# Design review: a minibinder against a Lachnospiraceae methylated-DNA–protein-cysteine methyltransferase

One glutamine on a helix of this target touches four residues of the starting binder at once, three of them nonpolar and one a tyrosine. Around it lie two alanines, an exposed phenylalanine, a tyrosine and several lysines, so the site mixes greasy patches with positive charge. The target is a methylated-DNA–protein-cysteine methyltransferase from Lachnospiraceae, a DNA repair protein that takes alkyl groups onto its own cysteine.

The structures here are modelled, and every effect on binding is a prediction drawn from those models, not a measurement.

Target sequence: MAFATYETVLGTFRIDYEDDVAISLTKLKEAPSEFGIKTKFTDIVFAQLDEYFNGIRNRFEFKYELRGTQFQKKVWQVLCTIPYGETRTYKEIAKAIGNKNASQAVGLANSKNPLMIIVPCHRVIGSKGDLVGYAGGLSLKETLLKIEEISNI

Starting binder, 69 residues: DNLSIKEKIAITEDRIDIIVKLLKKEYPEILNEDIPFDPEIYESNPRAKRLYAILEYLQDRLEELEDEA

A model of the two together, with the target as the first chain:
Amino acid sequence: MAFATYETVLGTFRIDYEDDVAISLTKLKEAPSEFGIKTKFTDIVFAQLDEYFNGIRNRFEFKYELRGTQFQKKVWQVLCTIPYGETRTYKEIAKAIGNKNASQAVGLANSKNPLMIIVPCHRVIGSKGDLVGYAGGLSLKETLLKIEEISNI
Amino acid sequence: DNLSIKEKIAITEDRIDIIVKLLKKEYPEILNEDIPFDPEIYESNPRAKRLYAILEYLQDRLEELEDEA
């Protein structure tokens, strides 16, 4: 497992990868002590992220792998079905996985998403349109939703 | 040991319901159907972390049992 760190218009991000497969993508809260190793693959990932941030890309075209519990992967896979520019409620995600009391567990799994933005956990909102916390902060979640809303108009 | 897959599923579902009820009772201002999880409360509360850890284990166990059924 290797990593690389990139500065973007939305902050500093860390990618963890194996060969040409993305394993995790996180926004750093603090300046990194280590910067890792950039490759042609990580440059492709961040070029696509830059396009996404500028509103000109609505899907990612690089390999990634979801690693987690069976339940977590089920939740994250359903998140990946939410189209660009759309949102779903936590209740709708719980229904999609077929578990009547899963909203709380869905919320937890959503918060443990290893590939932010790529797996679109920012597209899950409260039933009344409420934004609930996001790994990169509420400001990031609001920004991603605005990017998608403006580009979809 | 002597429980059917159906009985194990039912027990697991009952345990999940208990944990969800405890979360709603102990953290009512922020854990409802509209907002089922708050990362700030989760990160700052060891009790909330423990309840969610149990919930995560039970949900994964339920998934395994349903695959066996």

The glutamine is the target's Q104, and in the starting design it meets the binder's V20, P36, Y52 and L55. The binder has three helices, with a loop between helices 1 and 2 that carries E33 to F37. That loop reaches the target's Y90, K91, S127 and K128, while helix 3 runs along F71, Q70 and K74. Each mutant below carries one mutation on the incumbent, meaning the best design so far.

1. Mutant 1 is P36Y, in the binder's loop. If P36Y is made, binding to the target is likely to be poorer, so the starting design remains the incumbent. P36 packs against the target's Y90, S103 and Q104. The model cannot place Y36 with confidence, so none of those contacts can be counted on. The larger ring may simply not settle where the compact proline does.

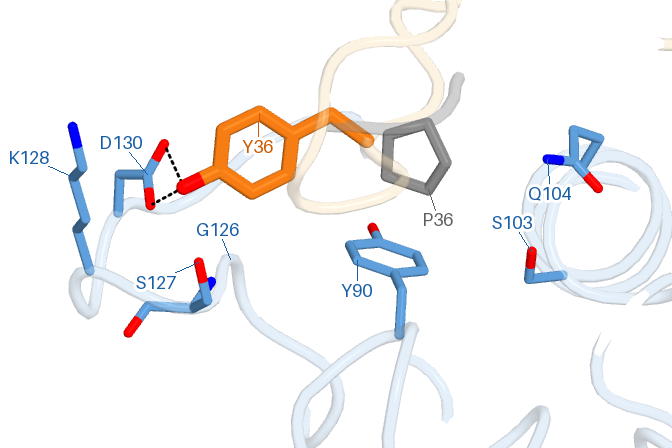
Close-up of P36Y, with the old side chain in gray, the new one in orange and target residues including Y90, S103 and Q104 in blue. Only one of the repeated predictions is pictured each time, with dashes for its possible hydrogen bonds; the description keeps to bonds found in a majority of the models.

2. Mutant 2 is Q59F, on the binder's helix 3. Per the model, Q59F probably boosts affinity for the target, and it becomes the incumbent. Q59 packs on the target's F71 and A105; F59 keeps both and adds N99 and A102. Elsewhere, the binder's L23 gains contact with Q104, while I35 lets go of D130. A nonpolar aromatic ring plausibly suits a surface made of a phenylalanine and two alanines better than a polar amide does.

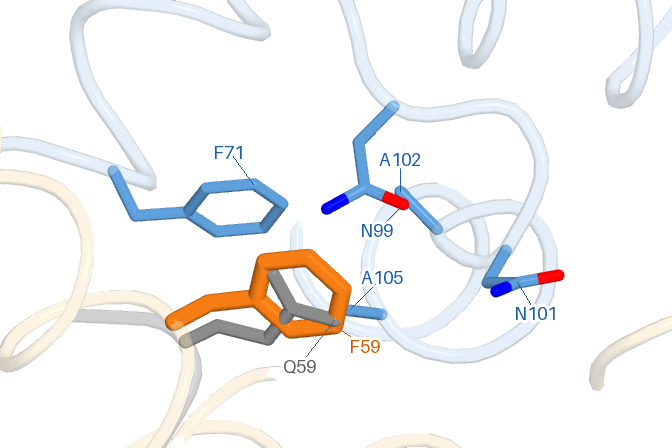
Close-up of Q59F with target residues F71, N99, N101, A102 and A105.

3. Mutant 3 is D17E, on the binder's helix 1. Introduced into the binder, D17E gives a predicted affinity that is improved, and the mutation is carried forward. D17 only just reaches the target's N101, whereas E17 forms a hydrogen bond with it. The charge is unchanged, so the likely benefit is the longer side chain's extra reach.

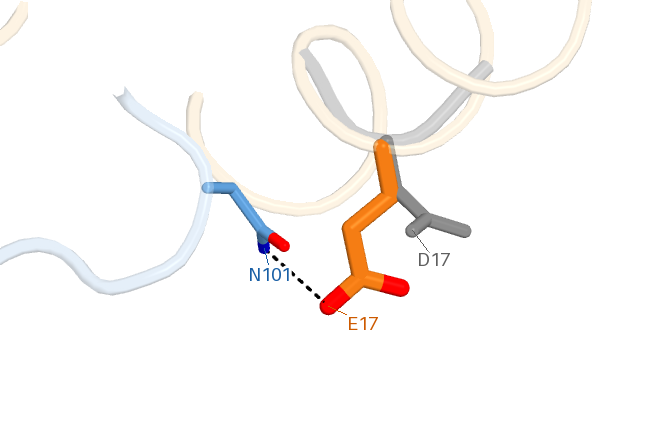
Close-up of D17E with target residue N101.

4. Mutant 4 is P36E, back in the binder's loop. If P36E is made, binding is likely to be poorer, and the incumbent stands. E36 still packs on the target's Y90 and S103, but it trades proline's packing on Q104 for a hydrogen bond. That bond does not appear to repay the cost of putting a charged side chain where a compact nonpolar one sat.

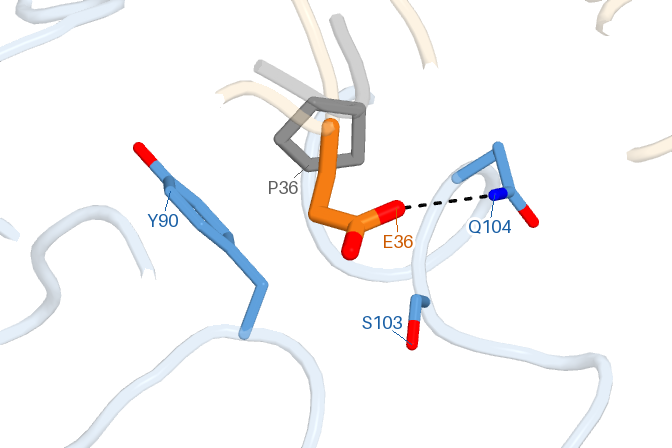
Close-up of P36E with target residues Y90, S103 and Q104.

5. Mutant 5 is D60L, on the binder's helix 3. Per the model, D60L probably lowers affinity for the target by a wide margin, so it is dropped. D60 packs on the target's T69 and hydrogen-bonds to the backbone of F71. L60 packs on Q70 and F71 instead, and its side chain cannot form a hydrogen bond, which is the likeliest local cost. The damage also spreads: L23 loses Q104, E56 loses its salt bridge with K112, and E63 no longer packs on Q70.

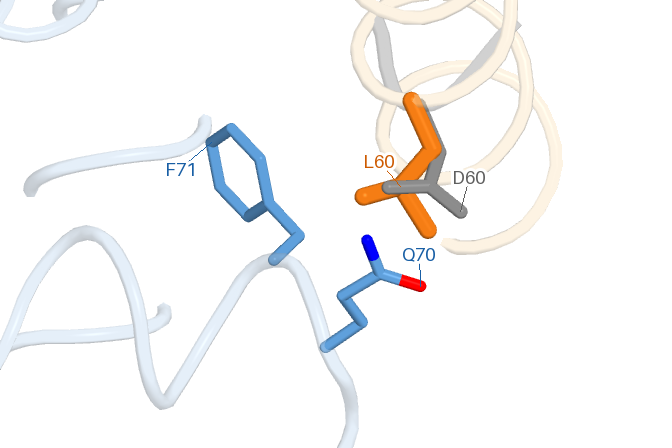
Close-up of D60L, the old binder laid onto the new pose, with target residues Q70 and F71.

6. Mutant 6 is L55S, on the binder's helix 3. Introduced into the binder, L55S gives a predicted affinity that is severely compromised, and the incumbent is kept. L55 packs on the target's Q104 and A105; S55 is left with a marginal approach to A105. P36 also loses Q104. In the loop, E33's backbone gains a hydrogen bond to S127, and D34 gains a salt bridge with K128 while losing its packing on S127. Serine is probably too small to fill leucine's place, and the new polar contacts do not make up for it.

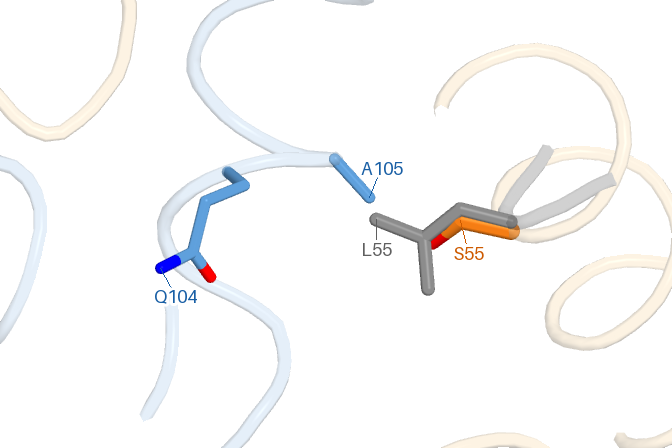
Close-up of L55S with target residues Q104 and A105.

7. Mutant 7 is D60Y, on the binder's helix 3. If D60Y is made, binding is likely to be poorer, and the incumbent is unchanged. Y60 holds no lasting contact with the target, so both the packing on T69 and the hydrogen bond to F71's backbone are gone. The loss of that bond is a reasonable explanation, since tyrosine's bulk brings nothing in exchange.

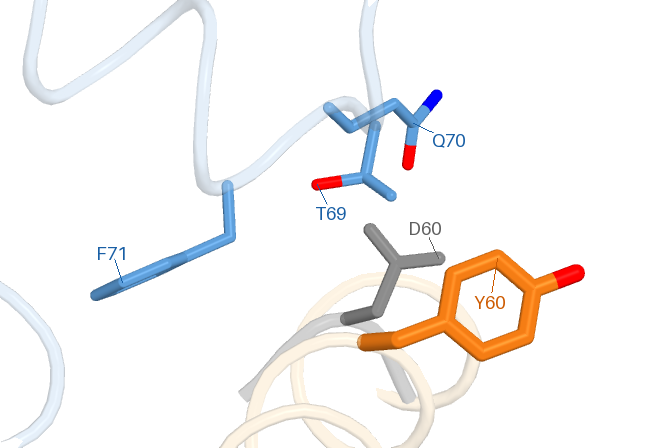
Close-up of D60Y with target residues T69, Q70 and F71.

8. Mutant 8 is E63L, on the binder's helix 3. Per the model, E63L probably boosts affinity for the target, and it becomes the incumbent. E63 packs on the target's Q70, F71 and K74 and has a salt bridge with K74. L63 keeps all the packing and gives up the salt bridge. The inference is that a nonpolar side chain beside F71 is worth more here than the charge pair.

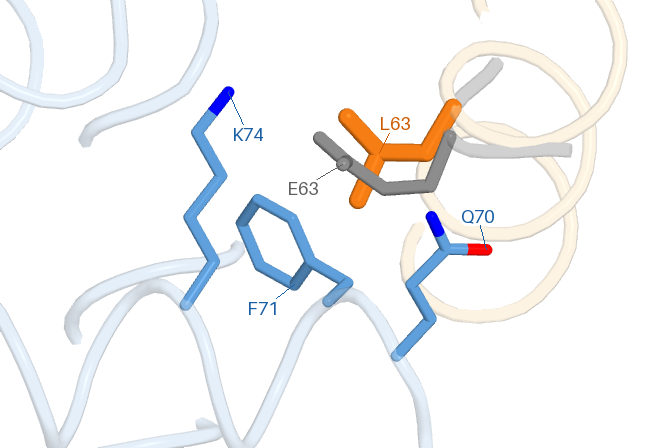
Close-up of E63L with target residues Q70, F71 and K74.

9. Mutant 9 is P36E again, in the binder's loop, now alongside L63. Introduced into the binder, P36E gives a predicted affinity that is compromised, and the incumbent stays. The local exchange is the same as before: packing on the target's Y90 and S103 survives, and a hydrogen bond replaces packing on Q104. This time D34 also loses its hydrogen bond to S127. The charge again looks like a poor substitute for proline's nonpolar surface.

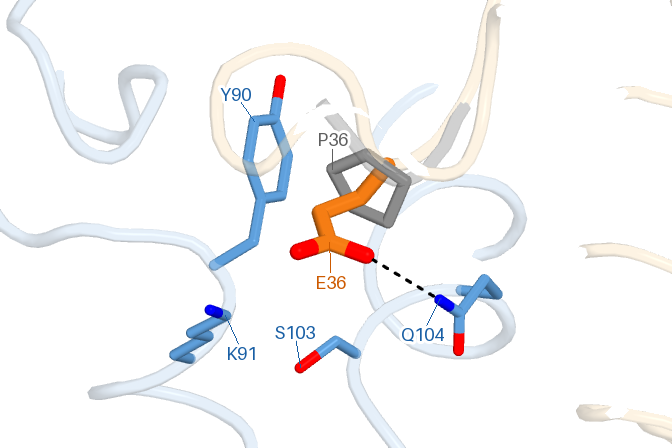
Close-up of P36E with target residues Y90, K91, S103 and Q104.

10. Mutant 10 is L55N, on the binder's helix 3. If L55N is made, binding is likely to be comparable, so it does not displace the incumbent. N55 comes only marginally close to the target's Q104 and A105, where L55 packs on both. The faded contacts do not explain why affinity is predicted to hold. Asparagine is larger than serine, which may be why it is better tolerated than L55S.

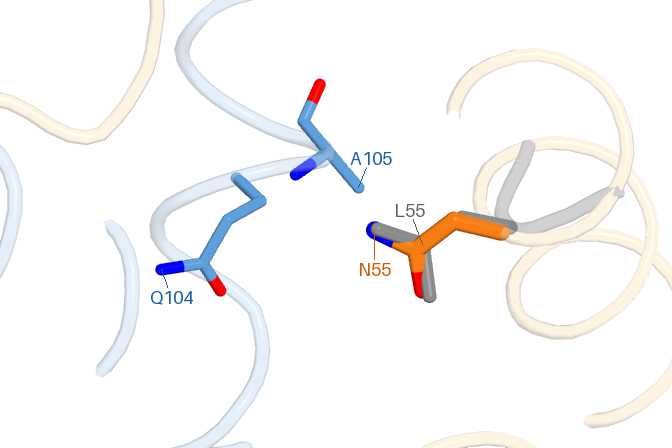
Close-up of L55N with target residues Q104 and A105.

11. Mutant 11 is L31S, in the binder's loop. Per the model, L31S probably boosts affinity for the target, and it becomes the incumbent. L31 has no lasting contact with the target, and S31 makes only a marginal approach to Q104. Those contacts are too thin to explain the gain, so its cause stays open.

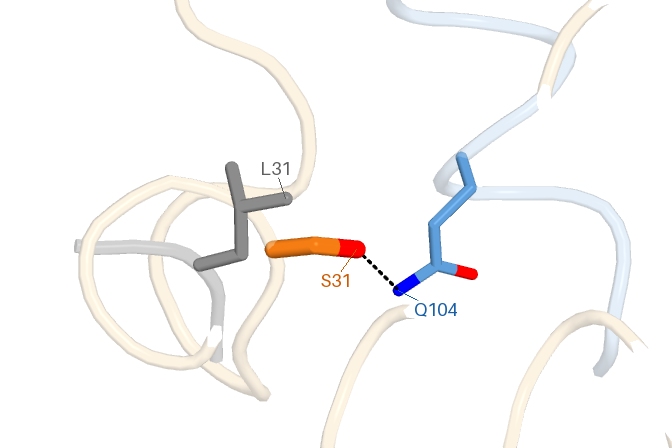
Close-up of L31S with target residue Q104.

12. Mutant 12 is P36S, in the binder's loop. Introduced into the binder, P36S gives a predicted affinity that is severely compromised, and the incumbent is retained. S36 keeps the target's Y90 but loses S103 and Q104. Contacts fall away around it too: L23 with Q104, I35 with D130, and P39 with G133. Serine is smaller and more polar than proline, and probably covers too little of this patch.

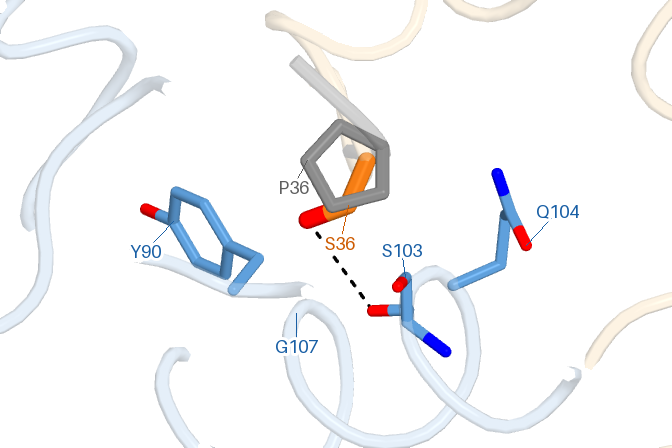
Close-up of P36S with target residues Y90, S103, Q104 and G107.

13. Mutant 13 is Y42F, on the binder's helix 2. If Y42F is made, binding is likely to be poorer, and the incumbent remains. F42 packs on the target's L108 just as Y42 does, and the only listed loss is I35's contact with D130. The same loss accompanies the favorable Q59F, so it is weak evidence. The mutation removes just a hydroxyl, which seems to matter, though the contacts show no partner for it.

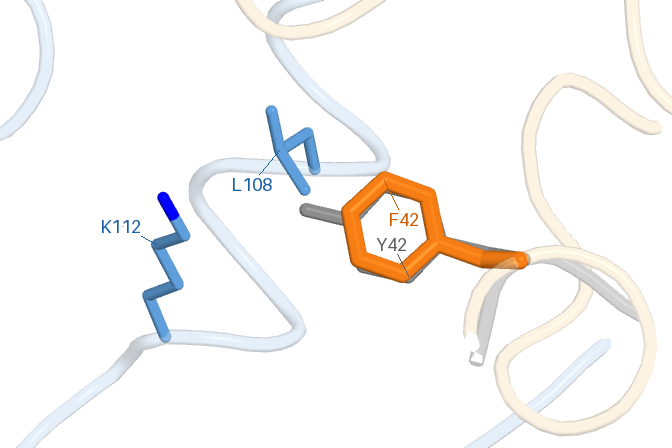
Close-up of Y42F with target residues L108 and K112.

14. Mutant 14 is L62S, on the binder's helix 3. Per the model, L62S probably does not alter affinity for the target, so the incumbent is kept. L62 lies at the margin of contact with the target's N99, and S62 has no lasting contact. Elsewhere, E13 gains a hydrogen bond to N99, and N32 gains one to Q104 and another, through its backbone, to S103; I35 loses D130. With so little at stake locally, a neutral result is unsurprising.

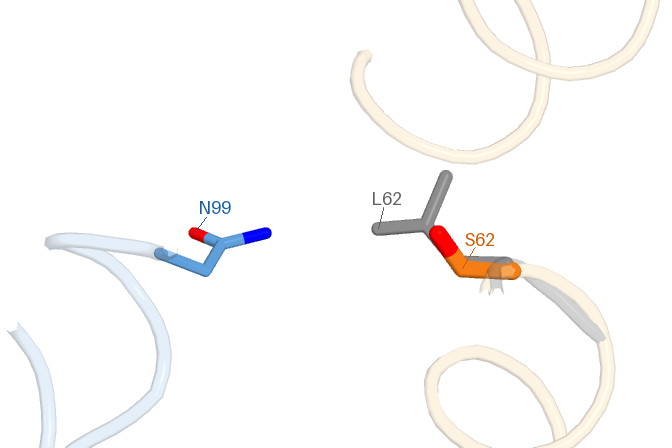
Close-up of L62S with target residue N99.

15. Mutant 15 is E33R, in the binder's loop. Introduced into the binder, E33R gives a predicted affinity that is compromised, and the incumbent holds. E33 packs on the target's K91 and forms a salt bridge with it. R33 loses both and only skirts D130, while its neighbor D34 loses its packing and salt bridge with K128. A positive side chain cannot pair with a lysine, which probably accounts for much of the loss.

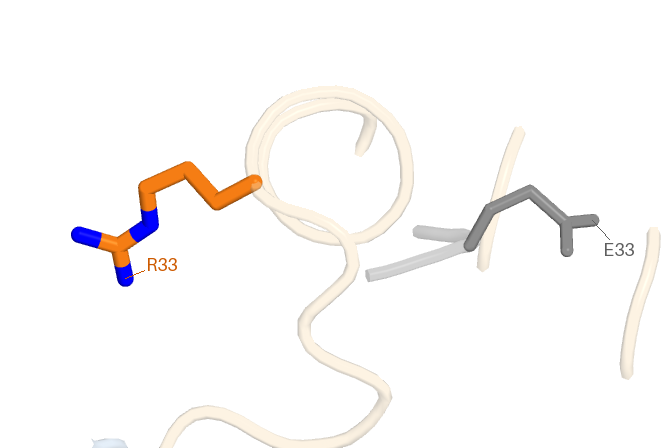
Close-up of E33R, the old binder laid onto the new pose, with no target residue close enough to be drawn.

16. Mutant 16 is P36K, in the binder's loop. If P36K is made, binding is likely to be much poorer, and the incumbent is unchanged. K36 still packs on the target's S103 and Q104 but loses Y90. L23 also loses Q104 and I35 loses D130, while D60 gains a hydrogen bond to the backbone of Q70. As with glutamate, a charged side chain seems ill suited to replace proline here.

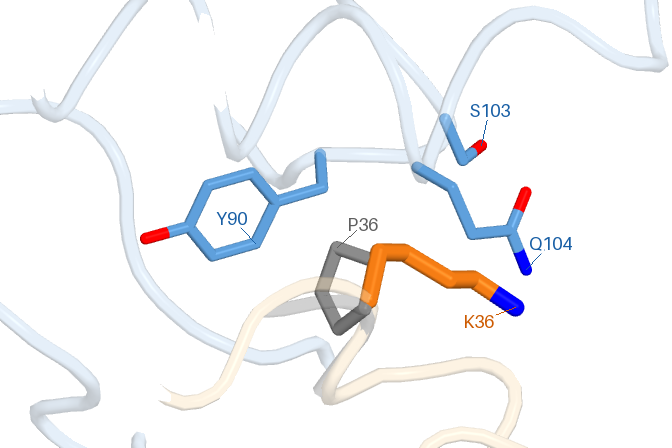
Close-up of P36K with target residues Y90, S103 and Q104.

17. Mutant 17 is L63Q, on the binder's helix 3. Per the model, L63Q probably lowers affinity for the target, so L63 stays. Q63 swaps leucine's packing on the target's Q70, F71 and K74 for a single hydrogen bond to K74. D38 gains contact with V132, and D67 loses its hydrogen bond to Q70. The likely cost is the nonpolar surface lost beside F71.

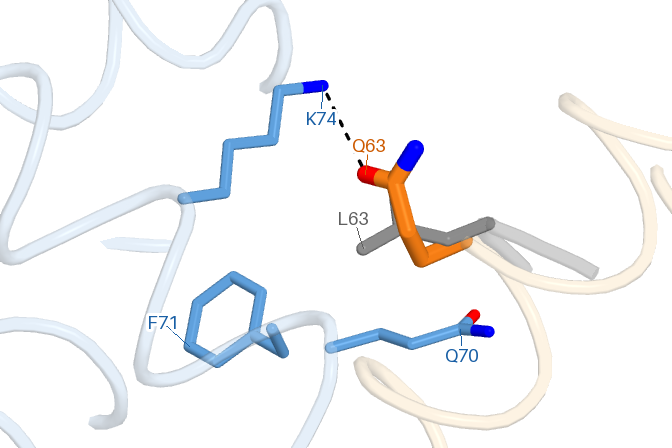
Close-up of L63Q with target residues Q70, F71 and K74.

18. Mutant 18 is F59Y, on the binder's helix 3. Introduced into the binder, F59Y gives a predicted affinity that is compromised, and the incumbent stands. Y59 keeps F59's packing on the target's F71, N99, A102 and A105 and adds a hydrogen bond to the backbone of N101, while L23 loses Q104. The local contacts do not explain the decline; one possibility is that a polar hydroxyl is costly in this largely nonpolar patch.

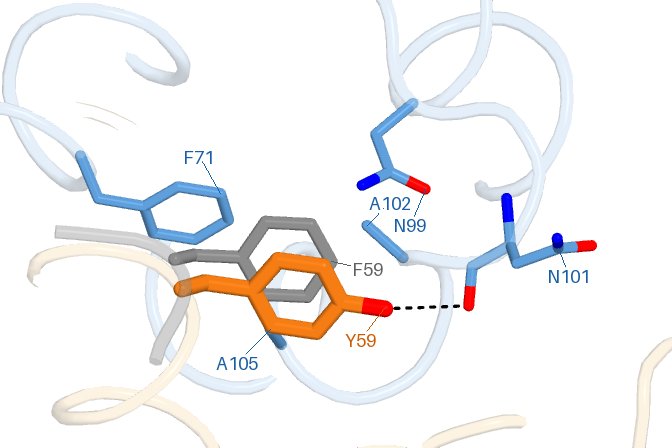
Close-up of F59Y with target residues F71, N99, N101, A102 and A105.

The overall best design is therefore the starting binder with D17E/L31S/Q59F/E63L. Its predicted affinity is far better than the start's, and its interface is modelled with confidence. One caution is that E17's hydrogen bond to N101 is not among the contacts listed for this final model, so the explanation for D17E is less secure than its ranking.

Final binder: DNLSIKEKIAITEDRIEIIVKLLKKEYPEISNEDIPFDPEIYESNPRAKRLYAILEYLFDRLLELEDEA

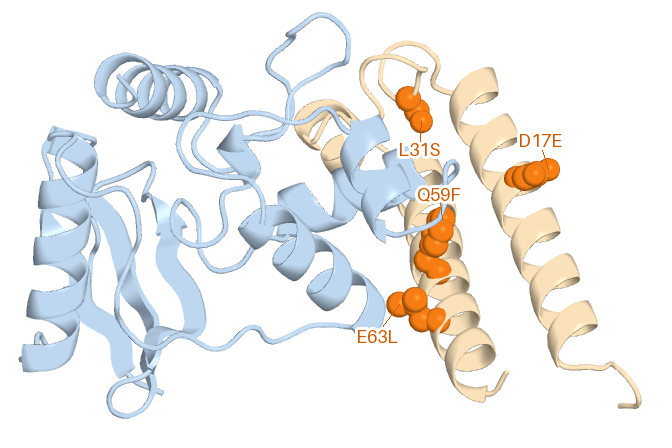
The whole final complex, target in pale blue and binder in pale orange, with the side chains that differ from the start shown as orange spheres.

What does this target want from a binder? The predictions favor nonpolar side chains on helix 3 facing F71 and the alanines A102 and A105. Phenylalanine at position 59 outranks both glutamine and tyrosine, and leucine at 63 outranks both glutamate and glutamine, even though each polar alternative there offers K74 a polar contact. Position 55 is less clear: leucine suits Q104 and A105, serine is predicted to be very costly, yet asparagine comes out level.

Polar groups still have their places. Aspartate at 60 is favored over leucine and tyrosine, probably for its hydrogen bond to F71's backbone. Glutamate at 33 suits K91, and arginine there is best avoided. Tyrosine at 42 is favored over phenylalanine for reasons the contacts leave open.

In the loop, proline at 36 is the firmest lesson: tyrosine, glutamate, serine and lysine are all predicted to be worse, so the patch formed by Y90, S103 and Q104 appears to want that compact nonpolar residue. The gains from D17E and L31S are worth keeping but are poorly explained, and position 62 looks tolerant of change. F37, Y52, E56 and D67 also touch the target but are never varied here, so their importance is suggested only by their contacts. The broad warning is that a new hydrogen bond is not reliable compensation for lost nonpolar packing.